Q: The target is a WapI family immunity protein from Methylophilaceae, possibly a single domain of it. Its sequence: MKLAGHAFECEIDLSHTDSEGWMDATVKVKTHRFHGAYTCTIQKSEWLLLIETLKNLDLSVGKKTELKWWNMEENIYFKFKLSALGSLEIEYKFSPENSRVGPVLSGSFSADQSYIRTWESSALQEVGNAL

The starting design, a 94-residue minibinder: GRRRSRRQRRRRLSPQGQQLLQQFETVEERLLAQGEVRVAEALAAIIYDYFDGSPLGSNSKAALAALFFLQNSDDEVLQEFLKDFRRALRRRRR

The predicted pose of the binder on its target:
Amino acid sequence: MKLAGHAFECEIDLSHTDSEGWMDATVKVKTHRFHGAYTCTIQKSEWLLLIETLKNLDLSVGKKTELKWWNMEENIYFKFKLSALGSLEIEYKFSPENSRVGPVLSGSFSADQSYIRTWESSALQEVGNAL
Amino acid sequence: GRRRSRRQRRRRLSPQGQQLLQQFETVEERLLAQGEVRVAEALAAIIYDYFDGSPLGSNSKAALAALFFLQNSDDEVLQEFLKDFRRALRRRRR
């Protein structure tokens, strides 16, 4: 999956789905001045919840809306802030170890309503590729 | 859906499991008070699957809608429960 916006790119690649729906995830993030890469785990239901979140965000175009998503281990966090006029501000937090002493990359980036479908389509394709 | 007495289920659980079930009971009452009957029912089904050691029913449409509601709620009690439940799921995997 690729989730890109103004001066921001996140890639989350899923693999190795086990019999209980746990997947390995490779996360690569590039911001204006920083980048990072790490691995974590994501449950299949959490990924389906990301897709559901993006679908609901797209359906909310025209209304001021705020939606959140994070994985169970809290390695990845997004807050999508949609304005009534279709501008989008995304807050993010990447925590490879989810610990008080571990590194954290946080910030925000801008997009608009036209990006939402590209993110949703990319997330859907990733489910097919993880098989 | 299977209906078991929460009192019976609580008596068979570890202290951590008993605490999680108490948190769920508070969340269920709160959801019902907000008129969120469908969310409460779907969440109960997820919680019963967890305590039975069954594969999670969170892939169902109703389960996804309930998790979406909790994740995006402004209610701190619902948010905290979701985080605690997710931590319990990780612990079961390990």
């Amino acid at each position: 999956m690729k989730l890109a916006g103004h001066a921001f790119e996140c890639e989350i690649d899923l693999s190795h789905t086990d019999s209980e729906g746990w997947m390995d995830a490779t996360v690569k993030v590039k911001t204006h001045r920083f980048h990072g890469a790490y691995t974590c785990t994501i449950q299949k239901s959490e990924w389906l919840l990301l897709i559901e979140t993006l679908k609901n965000l797209d359906l909310s175009v025209g209304k001021k809306t705020e939606l959140k998503w994070w994985n169970m281990e809290e390695n990845i966090y997004f807050k999508f802030k949609l304005s009534a006029l279709g501008s989008l501000e995304i807050e993010y937090k990447f925590s490879p170890e989810n610990s008080r002493v571990g590194p954290v990359l946080s910030g925000s980036f801008s997009a608009d309503q036209s990006y939402i479908r590209t993110w949703e389509s990319s997330a859907l394709q990733e489910v097919g590729n993880a098989l | 859906g299977r209906r078991r007495s929460r009192r019976q289920r609580r008596r068979r659980l570890s202290p951590q499991g008993q605490q999680l079930l108490q948190q769920f009971e508070t969340v269920e009452e709160r959801l019902l008070a907000q008129g969120e009957v469908r969310v409460a029912e779907a969440l109960a089904a997820i919680i019963y699957d967890y305590f039975d050691g069954s594969p999670l029913g969170s892939n169902s449409k109703a389960a996804l809608a309930a998790l979406f509601f909790l994740q995006n709620s402004d209610d701190e009690v619902l948010q905290e429960f979701l985080k605690d439940f997710r931590r319990a799921l990780r612990r079961r995997r390990r």

What does the site look like?

A: It spans a target helix carrying L48, L49 and T53, strands carrying W22, T41 and E66 through W70, and loop residues including E20, M72 and E73. All structures and outcomes here are computed, not measured. Each round is compared with the reference, the best design so far.

Q: The first round is N59T+L89V. In the binder, loop residue N59 rests on target L48, and L89 in helix 5 on target M72. Is this bad news for binding?

A: No, the prediction is good news, and this becomes the reference. T59 touches target K44 as well as L48, while V89 keeps M72. Neither substitution can be credited separately.

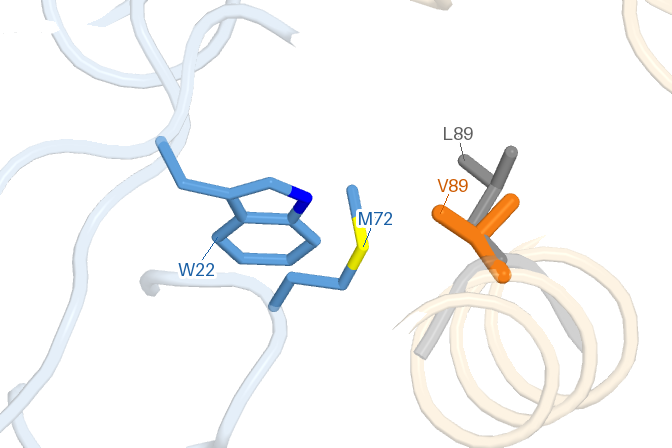
L89V near target W22 and M72, with the old side chain gray, the new one orange and target residues blue. Throughout, dashed lines are the polar contacts of just the one model drawn; the discussion ignores those that don't recur across predictions.

Q: F68L+Q71F alters helix 4. F68 lies against target L49, T53, N56 and L67; Q71 touches L49, W69 and W70 and hydrogen-bonds to the K68 backbone. Is the change favourable?

A: No, it is predicted to be highly unfavourable, and the reference stays. No reliable bound arrangement emerges. Losing either the broad aromatic face or the hydrogen-bonding amide could be responsible.

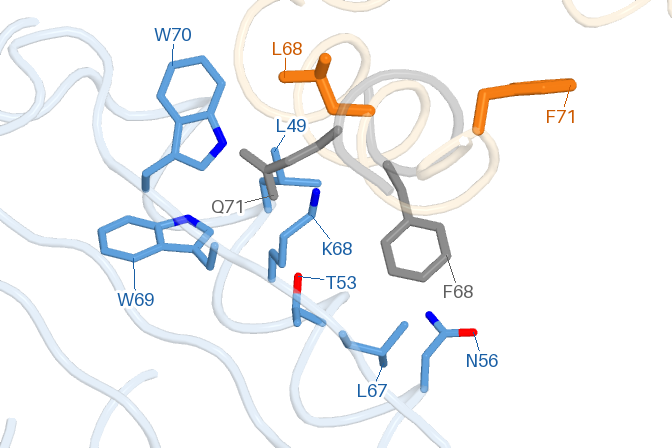
F68L+Q71F laid onto the earlier pose, beside target L49, T53, K68 and W70.

Q: Binder loop residue E36 has no steady target contact. Does E36A weaken or strengthen association?

A: It greatly weakens predicted association and is dropped. The binder cannot be placed confidently, which the interface contacts do not explain.

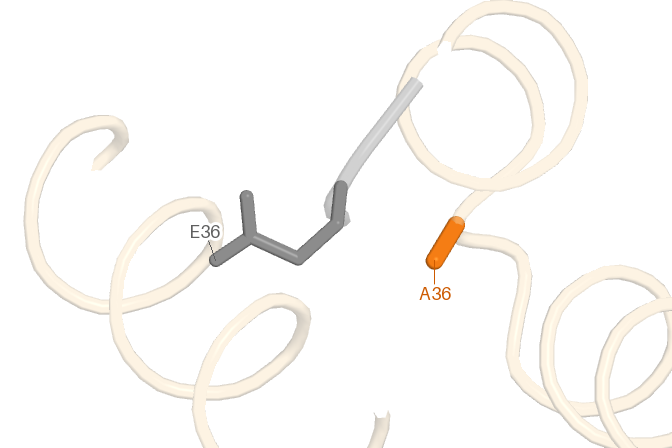
E36A laid onto the earlier pose, with no target residue close enough to draw.

Q: N72 in helix 4 touches target L67 and hydrogen-bonds to the K68 backbone. Is N72Q bad news?

A: No, it is good news for modelled binding and joins the reference. Q72 keeps both interactions and also packs against K68, probably helped by its extra methylene. Elsewhere, binder L56 and R92 reach target E20, the latter through a salt bridge, and binder T59 meets target S45.

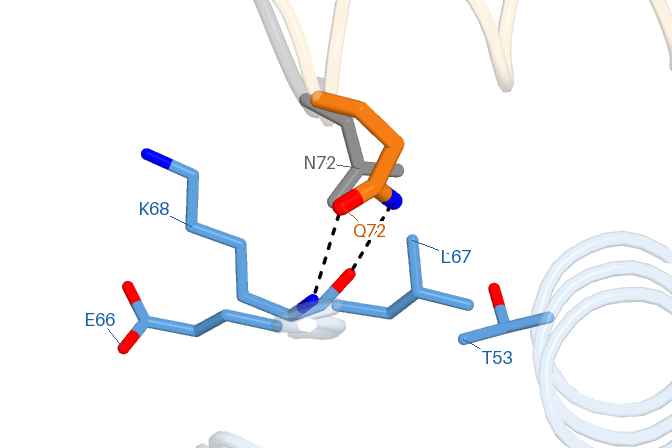
N72Q with target T53, E66, L67 and K68.

Q: R90 in helix 5 touches target M72 and E73, hydrogen-bonds to the M72 backbone and forms a salt bridge with E74. Is R90I favourable?

A: Yes, it is predicted to be favourable and is carried forward. I90 still lies against M72 and E73, without the polar bonds. Binder L56 and R92 lose target E20, and binder R86 stops packing against target W70. Compact nonpolar packing beside methionine apparently outweighs those losses.

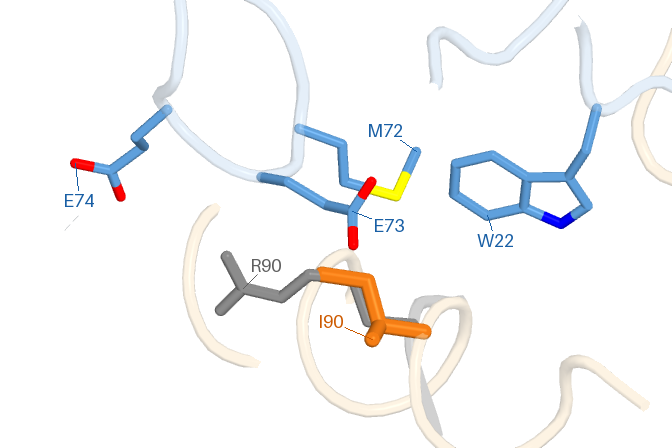
R90I with target W22, M72, E73 and E74.

Q: Binder Q71 now rests on target W69 and W70. Does Q71M weaken or strengthen association?

A: Neither, by prediction, so the reference stands. M71 adds target L49 and K68, and binder R86 bonds to the target's W70 backbone, but binder F68 loses L49. The gains and loss may cancel.

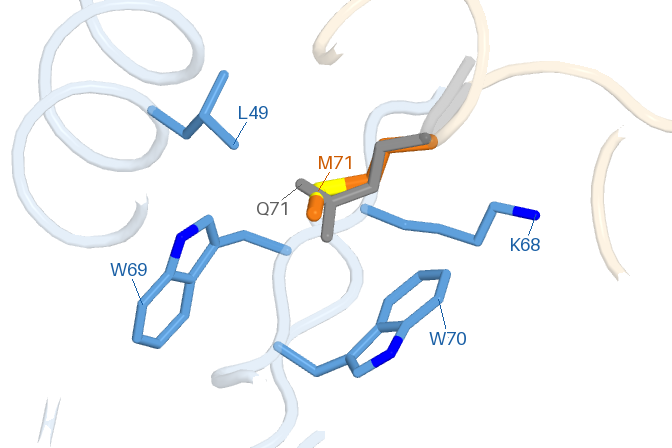
Q71M with target L49, K68, W69 and W70.

Q: G57K+R93G changes two binder loop residues. G57 grazes target Q43; R93 lies against W22 and T41, hydrogen-bonding to the latter. Is this bad news?

A: The prediction is neither good nor bad, and neither substitution is kept. K57 finds no steady partner, and G93 only brushes W22. New bonds from binder R86 to the target's W70 backbone and binder R92 to target E20 may compensate.

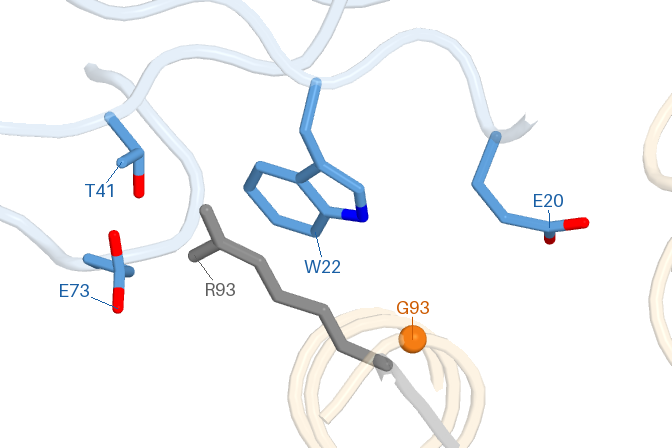
R93G with target E20, W22, T41 and E73.

Q: In helix 4, L64 touches target L48, and Q71 touches W69 and W70. Is L64I+Q71M favourable?

A: No, predicted binding is far worse, with no dependable pose, and the pair is dropped. Since Q71M alone is neutral, suspicion falls on L64I or the combination. Isoleucine branches close to the backbone and may fit this helical position poorly.

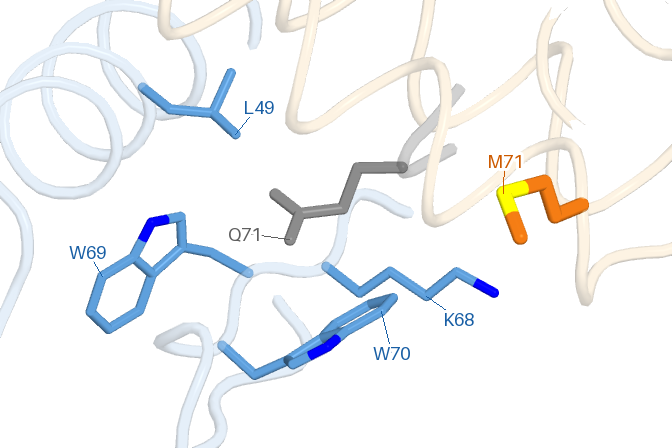
Q71M laid onto the earlier pose, beside target L49, K68, W69 and W70.

Q: R94, at the binder's tip, has no lasting target contact. Does R94I weaken or strengthen association?

A: Neither, in the model, and it is not kept. I94 also lacks a steady partner, probably explaining the tie, although binder L56, R86 and R92 gain contacts.

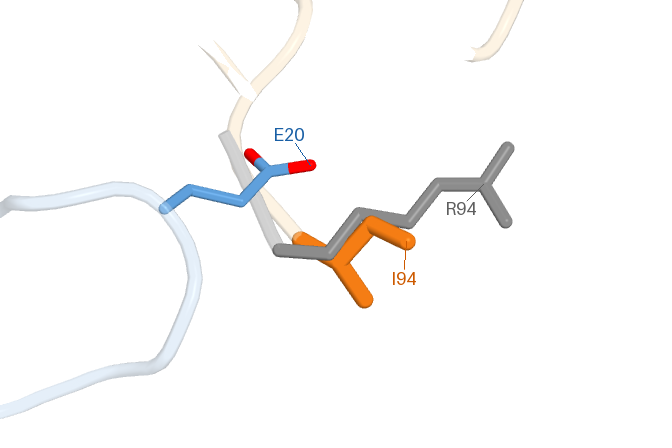
R94I with target E20.

Q: Binder L64 sits against target L48. Is L64F bad news?

A: Yes, it is bad news for predicted binding, so leucine stays. F64 reaches target L48 and L49, and gains elsewhere include a salt bridge from binder D74 to target K68. However, binder F68 loses target L67, suggesting that the larger ring disturbs its neighbour one helical turn away.

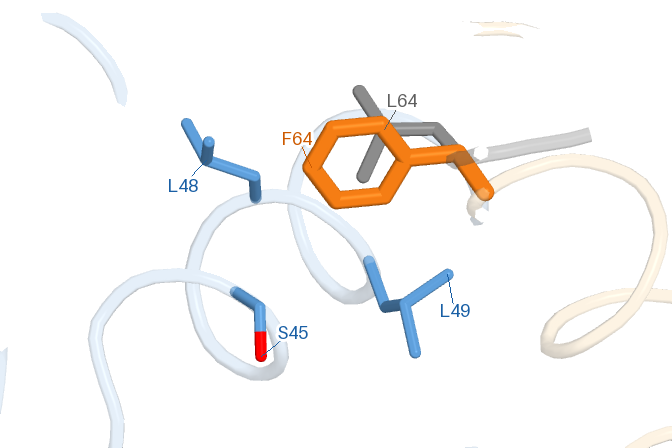
L64F with target S45, L48 and L49.

Q: R86 in helix 5 leans on target M72. Is R86V favourable?

A: No, it is computed to be very unfavourable and is discarded. V86 still touches M72, and binder L82 gains target W70, so the contacts leave the drop unexplained. Valine's shorter reach or lower helix propensity might matter.

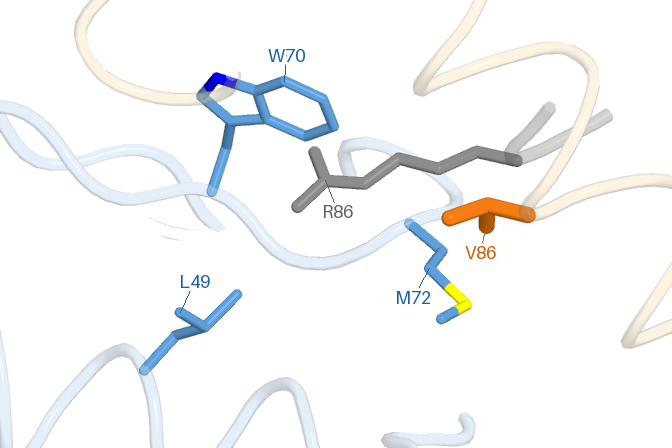
R86V with target L49, W70 and M72.

Q: Binder Q71 meets target W69 and W70, while binder R93 meets target W22 and T41. Does Q71E+R93L weaken or strengthen association?

A: It weakens predicted association, and the reference holds. E71 keeps its partners and hydrogen-bonds to the W70 backbone; L93 touches target E20 and W22 but loses T41. Partly burying a charge beside tryptophans may be costly, though neither substitution is tested alone.

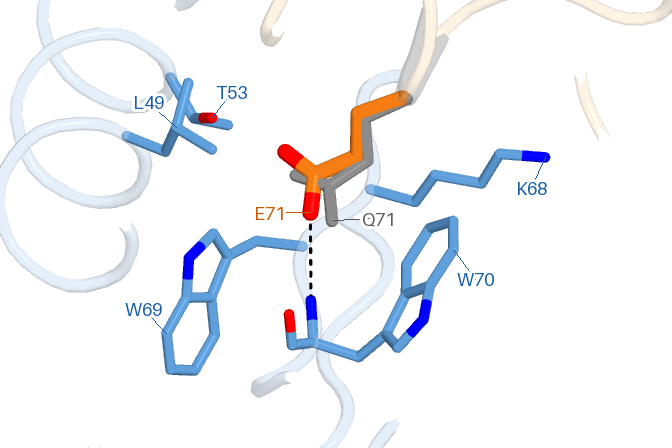
Q71E with target L49, T53, K68, W69 and W70.

Q: Binder I90 contacts target M72 and E73. Is I90L bad news?

A: It is neither good nor bad in the prediction, so isoleucine remains. L90 keeps both partners and adds target W22. Either aliphatic shape seems to suit this patch.

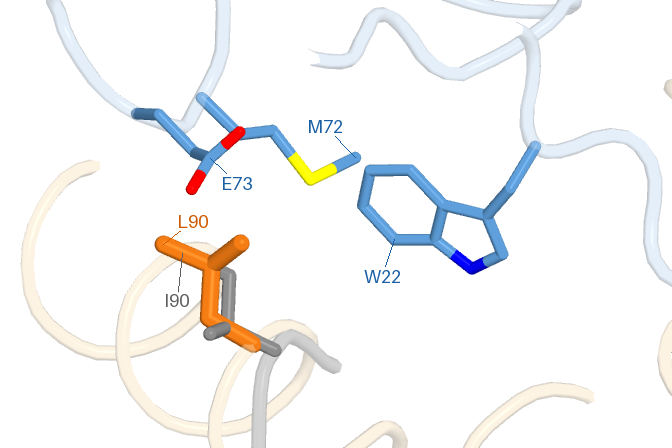
I90L with target W22, M72 and E73.

Q: Binder loop residue D74 only grazes target K68. Is D74W favourable?

A: No, expected binding falls sharply, and it is dropped. There is no trustworthy pose to show why, but the loop may not accommodate a bulky indole.

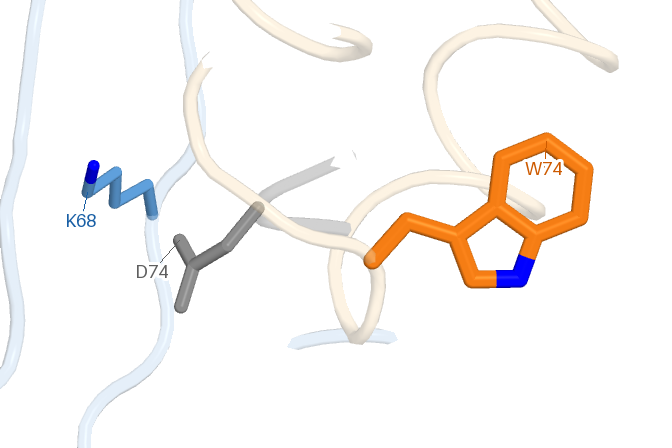
D74W laid onto the earlier pose, beside target K68.

Q: Binder R93 rests on target W22 and T41, with a hydrogen bond to T41. Does R93K weaken or strengthen association?

A: Neither, as modelled, and arginine stays. K93 preserves those interactions and adds a salt bridge to target E73, while binder R86 and R92 gain polar contacts. Such bonds may bring little where water competes for them.

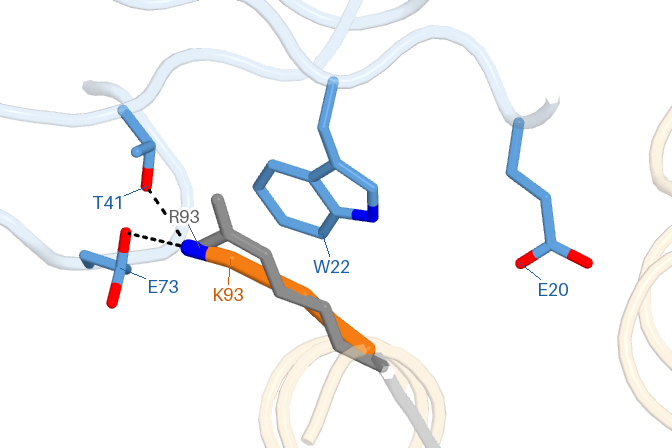
R93K with target E20, W22, T41 and E73.

Q: Binder loop residue S73 brushes target K68, and R93 contacts target W22 and T41. Is S73Y+R93A bad news?

A: Yes, the prediction is very bad news, with no convincing placement, and both are discarded. The tolerated G57K+R93G also removes that arginine, so tyrosine's bulk is a plausible but unproven cause.

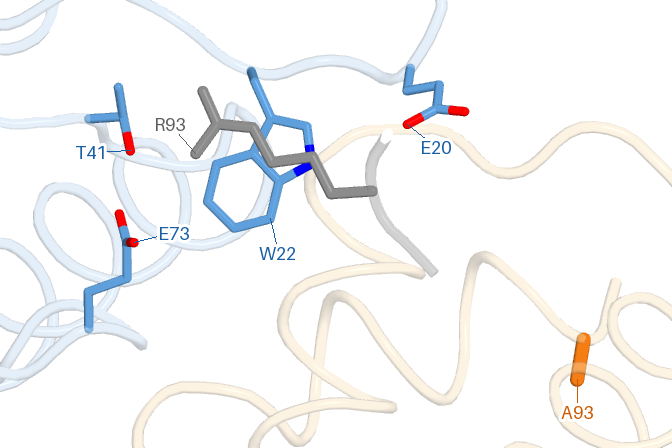
R93A laid onto the earlier pose, beside target E20, W22, T41 and E73.

Q: Binder F68 covers target L49, E52, T53, N56 and L67, while R94 has no steady partner. Is F68R+R94Q favourable?

A: No, it is predicted to be strongly unfavourable and is not kept. R68 merely skims L49, E52 and N56, Q94 stays unengaged, and binder L64 gains target L49. Charged arginine probably replaces the ring poorly against these leucines, although its effect is not isolated.

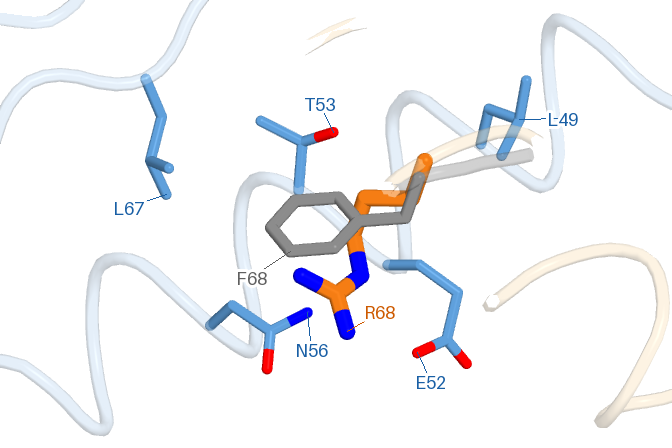
F68R with target L49, E52, T53, N56 and L67.

Q: Binder D74 lightly touches target K68. Does D74N weaken or strengthen association?

A: Neither, by prediction, leaving the reference unchanged. N74 still grazes K68, though binder F68 loses target L49. Alongside D74W, this suggests size matters more here than charge.

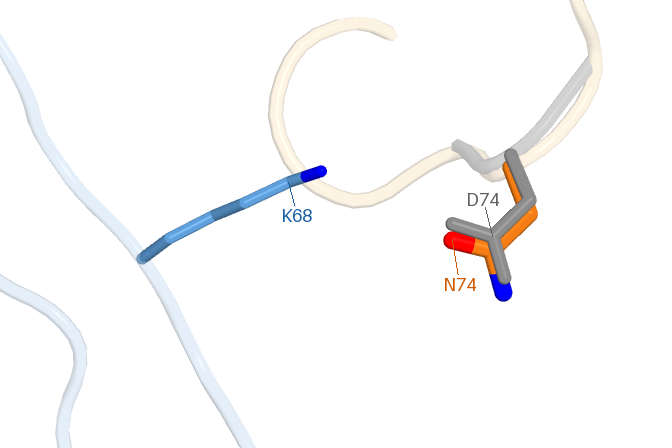
D74N with target K68.

Q: R87 in helix 5 has no steady target contact in the reference. Is R87Q bad news?

A: It is neither good nor bad for computed binding and is not adopted. Q87 is equally unengaged, so this charge appears dispensable.

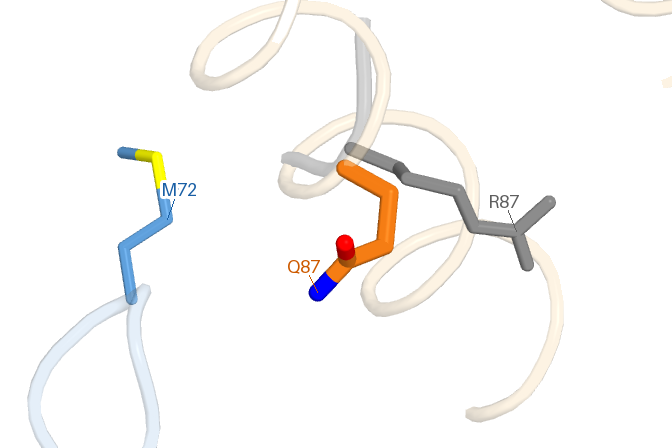
R87Q with target M72.

Q: Which design is best overall?

A: The one carrying N59T+N72Q+L89V+R90I, predicted to bind far better than the start, with a confidently modelled interface. Its sequence: GRRRSRRQRRRRLSPQGQQLLQQFETVEERLLAQGEVRVAEALAAIIYDYFDGSPLGSTSKAALAALFFLQQSDDEVLQEFLKDFRRAVIRRRR

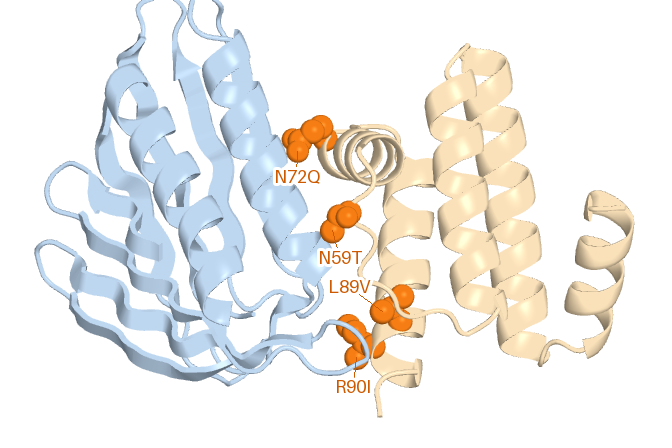
The final complex, with the target pale blue, the binder pale orange and side chains differing from the start as orange spheres.

Q: What does this target want from a binder?

A: On helix 4, the predictions favour nonpolar packing against the target's leucines: binder L64 on target L48, binder L67 on target L49, and aromatic F68 spanning the target's helix and strand. Binder Q71 covers target W69 and W70, where methionine does about as well. At binder position 72, glutamine is preferred to asparagine, combining packing with a hydrogen bond to the target's K68 backbone.

Around target M72, they favour arginine over valine at binder position 86 and isoleucine or leucine at 90, with V89 alongside. Binder R93 reaches target W22 and T41 but appears replaceable, particularly by lysine.

They argue against phenylalanine at binder position 64, tryptophan at 74, and alanine at 36, despite that position's lack of steady contact. Paired substitutions also cast doubt on removing the ring at 68, and on isoleucine at 64, glutamate or phenylalanine at 71, and tyrosine at 73.